The target is a bacterial thioredoxin, a small protein that reduces disulfide bonds through a pair of active-site cysteines.

Target sequence: MIIELTKENFDREVLDARIPAMVDFWAAWCGPCRMIMSIIDELSVEYEGRVKIGKLNVDENRDIAIKYEIMSIPTLKFFKEGKVVDEIVGLVSKDVLKKKLEGMIGV

The starting design is a helical minibinder of 73 residues: SQDERDVRFYRRLIEKLKARIESLRQLIEAIAGDDGARARLRHAIGHYRQNRVILADTQRLLREAEARVAAAQ

Backbone model:
Amino acid sequence: MIIELTKENFDREVLDARIPAMVDFWAAWCGPCRMIMSIIDELSVEYEGRVKIGKLNVDENRDIAIKYEIMSIPTLKFFKEGKVVDEIVGLVSKDVLKKKLEGMIGV
Amino acid sequence: SQDERDVRFYRRLIEKLKARIESLRQLIEAIAGDDGARARLRHAIGHYRQNRVILADTQRLLREAEARVAAAQ
């Protein structure tokens, strides 16, 4: 399941996670964000227990959007051991996302 | 100090936001008269508005960090 991230749970769910995390930064006015959400829903099932997958509304969590310098959406940020290790700005295919996730899990 | 690092971070982010906002303004002007670009226009306006809100918040955070630096002297 996709985790609803807010300023109240971001550190616990993402920064303190023992497994890698992917965070989808979105807003209601962003049409392409809806297309990415569908893909992320599928991946959240496929990667359950191996990657934490969350979403964060940038209009409702401006301090986090500032901290991570979100100036364009959709943006996907990839976290490992509490640090950003990769990002994708804009639309992306499921295959590209799977490759990123496998690389993050990978040996 | 952390406050001094925050001041530098916010100042750098503000310059990036100003550049982004100007780029979005130019894009909006370039596509505003093109009915075939309505979805692009709505998306660009959304980003423009969001980045202006973030700029205002970042400027406030900068002022607060600067005040903390001054108070620690």

The site on the target runs from Trp29, Cys30 and Pro32, across a loop spanning Glu69 to Ile73, to a helix bearing Arg62, Ile66 and Lys67. The binder meets it with its first and second helices. Nothing here is measured in a laboratory: all structures and outcomes are computed. Each trial mutates the best design so far, called the reference, and is compared with it.

The first trial is His47Glu, in the binder's second helix. The histidine rests against the target's Trp29, Ser72 and Ile73 and hydrogen-bonds to the Ile73 backbone. Against the reference, this mutation likely wins on binding by a wide margin, and it is carried forward. Glutamate keeps the backbone bond and adds a hydrogen bond to Ser72, while the binder's His43 gains contact with Ile73 and its Phe9 with Ile66. A carboxylate probably suits the hydrogen-bond donors of this loop.

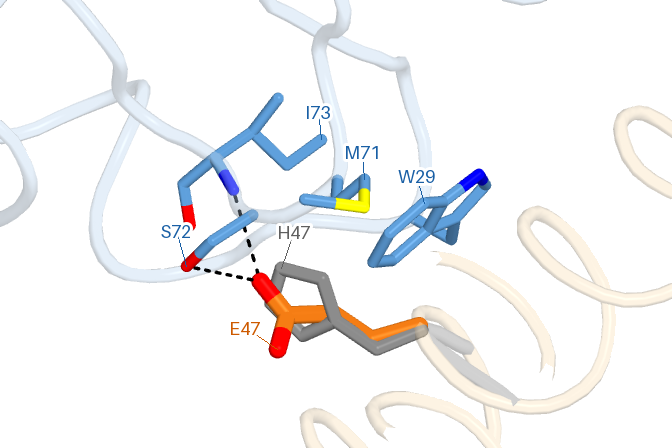
His47Glu, with the old side chain in gray, the new one in orange, and the target's Trp29, Met71, Ser72 and Ile73 in blue. These views use one predicted model apiece and draw its polar contacts as dashes; only those that persist from model to model count as bonds in the text.

Val53Ile enlarges a second-helix residue that touches the target's Arg62. Following this mutation, predicted binding is essentially unaltered, and valine stays. Isoleucine touches the same arginine, so its extra carbon apparently finds nothing more to cover.

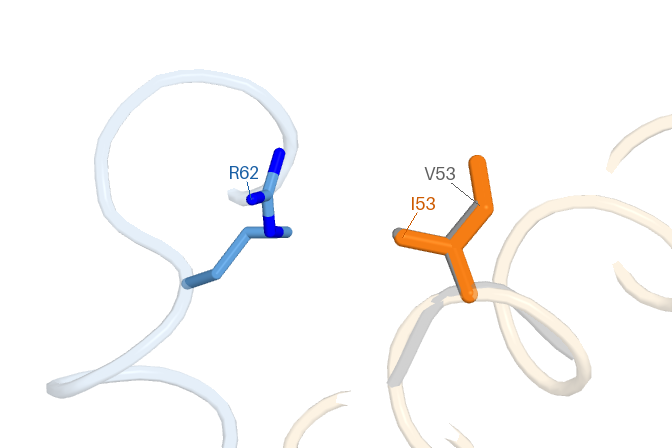
Val53Ile beside the target's Arg62.

Tyr10Phe + Ile54Lys alters both helices. Tyr10, in the first, grazes the target's Ile66, while Ile54 lies against Arg62 and Ile66. The calculations indicate that the pair strongly disfavors complex formation, and it is dropped. No reliable bound arrangement emerges. Lysine may fit poorly between a positive charge and a hydrophobic side chain, but the trial cannot separate the two mutations.

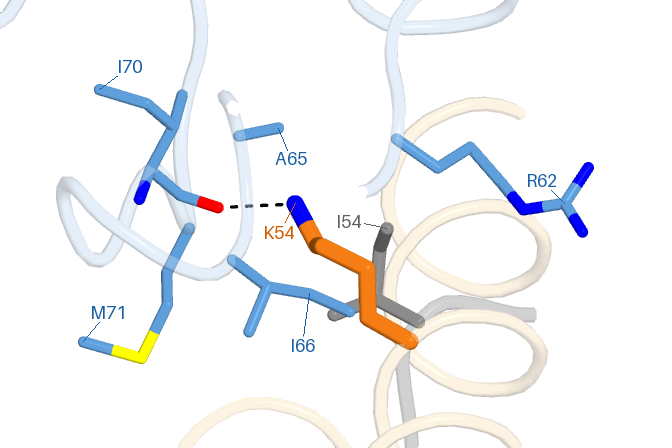
Ile54Lys among the target's Arg62, Ala65, Ile66, Ile70 and Met71.

Tyr10Glu changes only the tyrosine at the edge of the target's Ile66. According to the prediction, it makes the binder far worse at holding the target, so tyrosine stays. The variant cannot be placed with confidence, and so light an original contact hardly explains the loss. The ring may support the binder's own fold, or a charge may be unwelcome near Ile66.

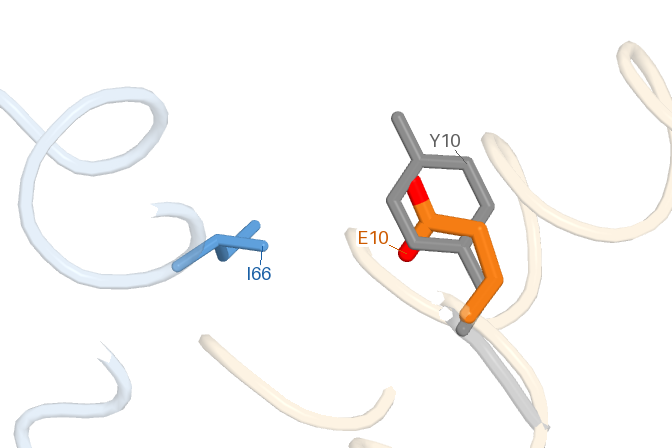
Tyr10Glu laid onto the reference's pose, with the target's Ile66.

Gly46Val adds a side chain where the second helix just brushes the target's Trp29. This variant is predicted to bind much more loosely than the reference and is set aside. Its position on the target is uncertain, but a branched side chain could plausibly keep the helix from approaching the tryptophan.

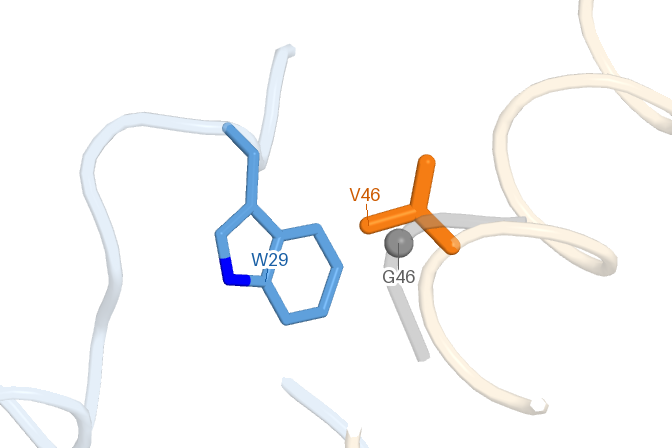
Gly46Val next to the target's Trp29.

Tyr10Phe + Leu17Phe changes two first-helix residues, the tyrosine near the target's Ile66 and a leucine resting on its Met71. With both in place, modelled binding falls sharply, and neither is kept. Each phenylalanine retains its predecessor's partner, yet the binder's Phe9 loses Ile66 and Lys67, and its Arg20 no longer lies against Met71. Extra bulk at position 17 may shift the helix, although the missing tyrosine hydroxyl could also matter.

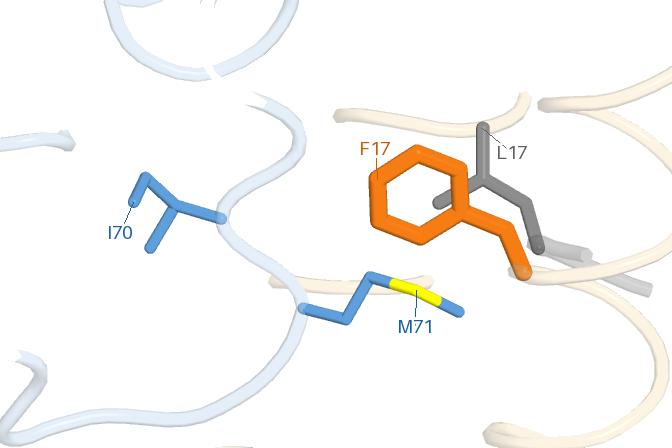
Leu17Phe with the target's Ile70 and Met71.

Glu47Asp shortens the side chain that touches the target's Trp29 and hydrogen-bonds to Ser72 and the Ile73 backbone. Against the reference, it is expected to lose heavily on binding, so glutamate remains. Aspartate only skims these residues and forms neither bond, and the binder's His43 loses its packing with Ile73. Since the charge is unchanged, reach is the likely difference.

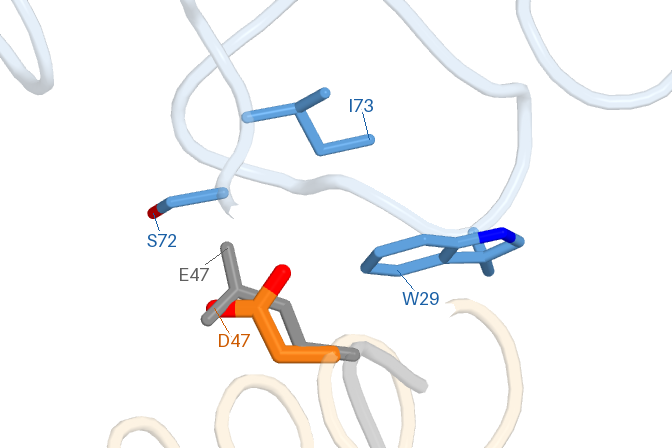
Glu47Asp facing the target's Trp29, Ser72 and Ile73.

Thr58Ser removes a methyl group from a second-helix residue in marginal contact with the target's Ile66. Following the mutation, computed binding is greatly reduced, and threonine is retained. No dependable pose is found, and the original contact offers little explanation. The methyl group may help pack the binder's helices together.

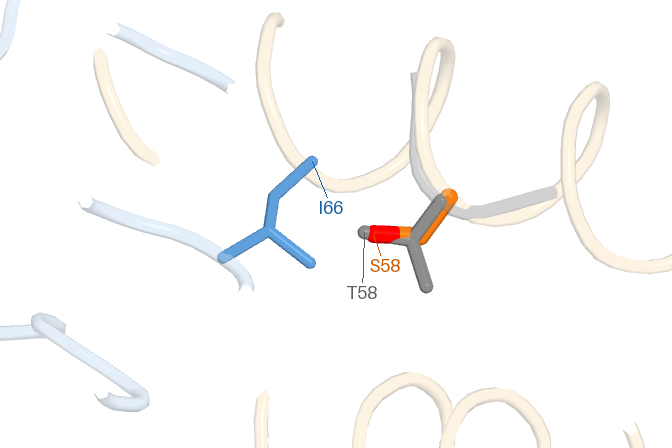
Thr58Ser superimposed on the reference's pose, near the target's Ile66.

Phe9Leu replaces a first-helix ring that lies across the target's Ile66, Lys67 and Glu69. The calculations indicate that this disfavors complex formation, and the reference stands. Leucine retains just a glancing contact with Glu69, which suggests that it is too small to span this patch.

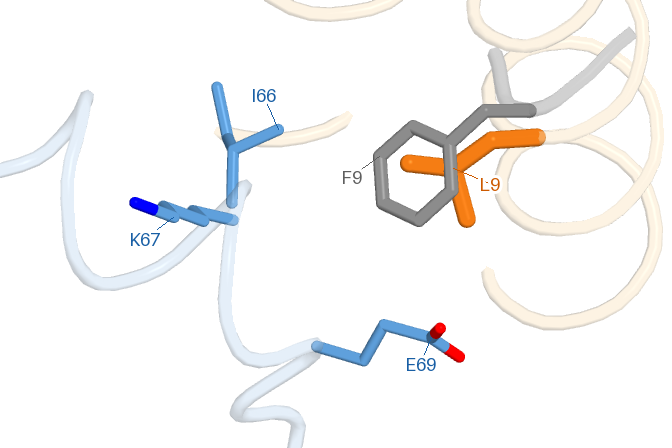
Phe9Leu alongside the target's Ile66, Lys67 and Glu69.

Gln50Tyr + Leu61Phe places two rings on the second helix, where Gln50 touches the target's Trp29 and Leu61 its Ile66. According to the prediction, the pair makes the binder better at holding the target, and the variant becomes the reference. Tyr50 keeps Trp29, reaches Val58 and Ile70, and hydrogen-bonds to the Ile70 backbone, while Phe61 remains on Ile66. Tyrosine seems well suited to a hydrophobic recess with a backbone partner for its hydroxyl, but neither mutation is tested alone, so the gain belongs to the pair.

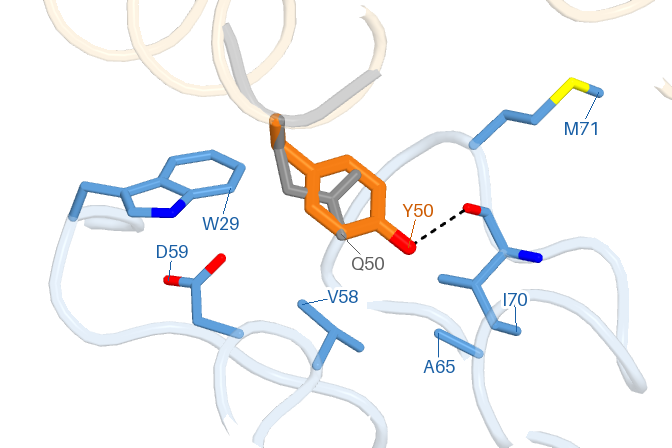
Gln50Tyr amid target residues including Trp29, Val58 and Ile70.

Glu47Arg reverses the charge of the residue that sits by the target's Trp29 and bonds to Ser72 and the Ile73 backbone. The predicted complex is far looser than the reference, and the mutation is discarded. Arginine keeps only Trp29, and the binder's Arg20 loses its packing on Met71 and its bond to Ser72. New contacts, from the binder's Arg12 to Glu69 and its Tyr50 to Met71, do not compensate. The loop probably needs a hydrogen-bond acceptor here, which the arginine side chain cannot supply.

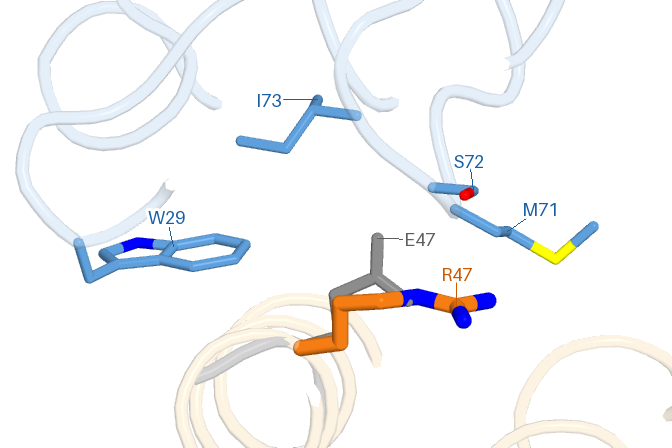
Glu47Arg with the target's Trp29, Met71, Ser72 and Ile73.

His43Gln replaces a second-helix residue that contacts the target's Cys30, Pro32 and Ile73 and hydrogen-bonds to the Ile73 backbone. With glutamine in place, predicted binding stays about level, and histidine is kept. Glutamine preserves everything but the packing against Ile73, so the ring itself appears dispensable.

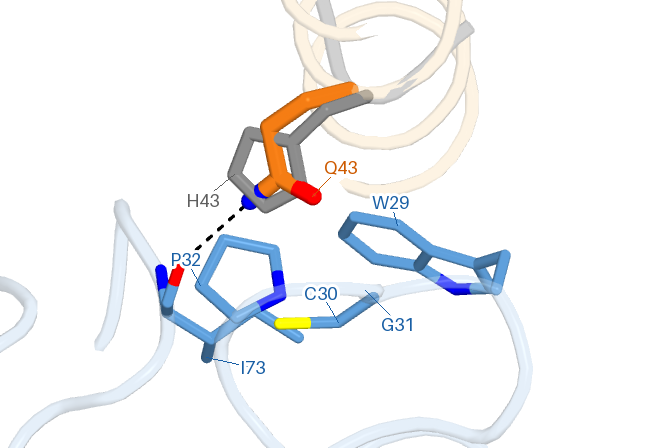
His43Gln near the target's Trp29 to Pro32 segment and Ile73.

Leu13Val trims a first-helix side chain lying against the target's Ile66 and Glu69. It likely ties with the reference on binding and is not adopted. Valine loses Ile66, and the binder's Tyr50 loses its packing with Ile70. Meanwhile the binder's Thr58 settles on Ile66 and its Arg12 forms a salt bridge to Glu69, perhaps offsetting those losses.

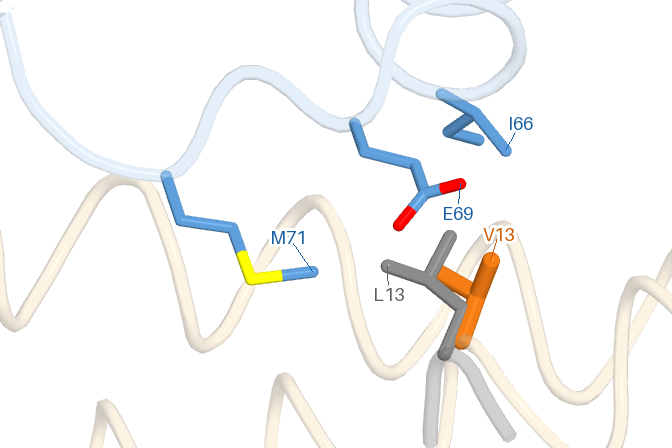
Leu13Val opposite the target's Ile66, Glu69 and Met71.

Phe9Trp enlarges the ring covering the target's Ile66, Lys67 and Glu69. The calculations find it roughly neutral toward complex formation, so phenylalanine stays. Tryptophan covers the same residues, though the binder's Leu13 slips off Ile66. Taken with Phe9Leu, this suggests that a broad aromatic face matters and that phenylalanine provides enough of one.

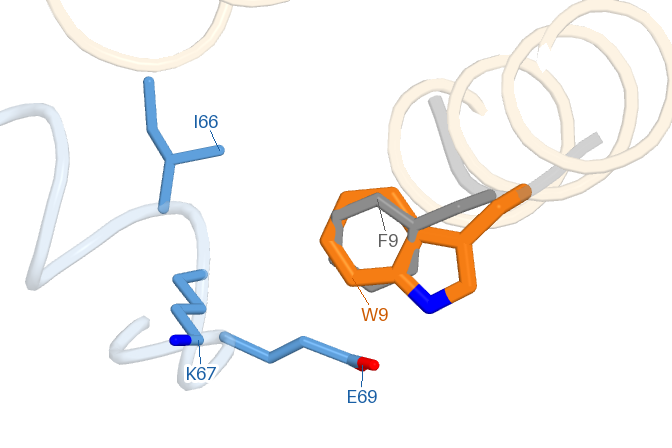
Phe9Trw beside the target's Ile66, Lys67 and Glu69.

Leu13Tyr returns to the leucine on the target's Ile66 and Glu69. According to the prediction, the binder is no better or worse at holding the target, and the reference is unchanged. Tyrosine keeps both partners, adds Met71 and hydrogen-bonds to the Ile70 backbone. These contacts do not explain the tie, although the cost of stripping water from the hydroxyl might cancel their benefit.

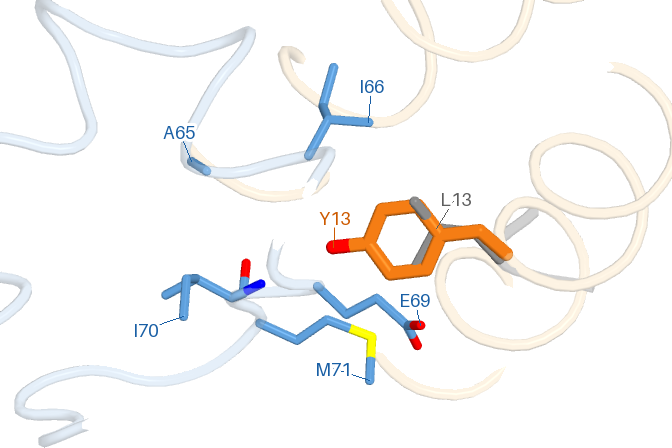
Leu13Tyr with the target's Ala65, Ile66, Glu69, Ile70 and Met71.

Lys16Glu reverses a first-helix charge, where lysine forms a salt bridge with the target's Glu69 and leans on Met71. In modelled binding, the variant is probably indistinguishable from the reference, and lysine remains. Glutamate still touches Met71 but sits near the like charge of Glu69, which now pairs with the binder's Arg12. That substitute bridge may absorb the change.

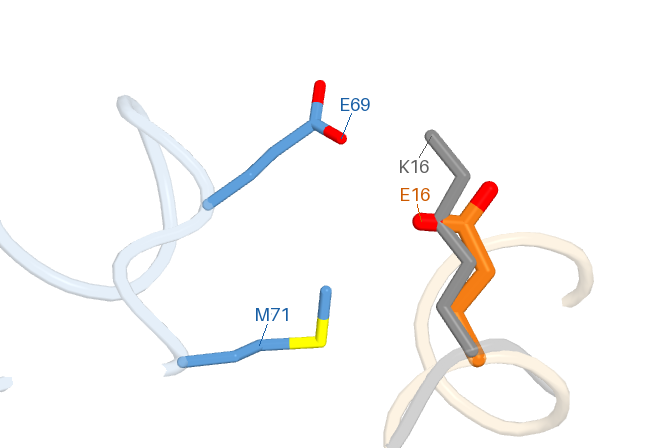
Lys16Glu next to the target's Glu69 and Met71.

The best design overall carries His47Glu + Gln50Tyr + Leu61Phe and is predicted to bind far better than the starting design, with a confidently modelled interface.

Final sequence: SQDERDVRFYRRLIEKLKARIESLRQLIEAIAGDDGARARLRHAIGEYRYNRVILADTQRFLREAEARVAAAQ

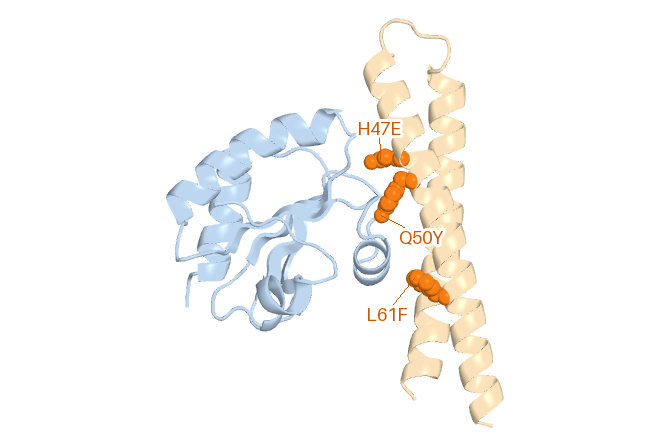
The whole final complex, with the target in pale blue, the binder in pale orange, and the side chains introduced by His47Glu + Gln50Tyr + Leu61Phe as orange spheres.

For this thioredoxin, the predictions favor a binder that hydrogen-bonds along the target's Ile70 to Ile73 stretch and covers the hydrophobic surface on either side. The clearest preference is at binder position 47, for an acceptor with the reach of glutamate. The binder's Arg20 and Asn51, neither varied here, also bond to this loop, as does histidine or glutamine at 43. An aromatic ring is favored at 9, and Tyr50 and Phe61 are favored together. The binder's Leu17 and Ile54 supply aliphatic packing on the target's Met71 and Ile66 respectively, and its unvaried Asp57 pairs with the target's Arg62. Binder positions 13, 16 and 53 tolerate the substitutions tried without benefiting from them.

The predictions argue against a shorter or positive side chain at 47, leucine at 9, and Tyr10Phe combined with either Ile54Lys or Leu17Phe. They also favor keeping the binder's Tyr10, Gly46 and Thr58, which hardly touch the target yet are costly to replace in the ways tried.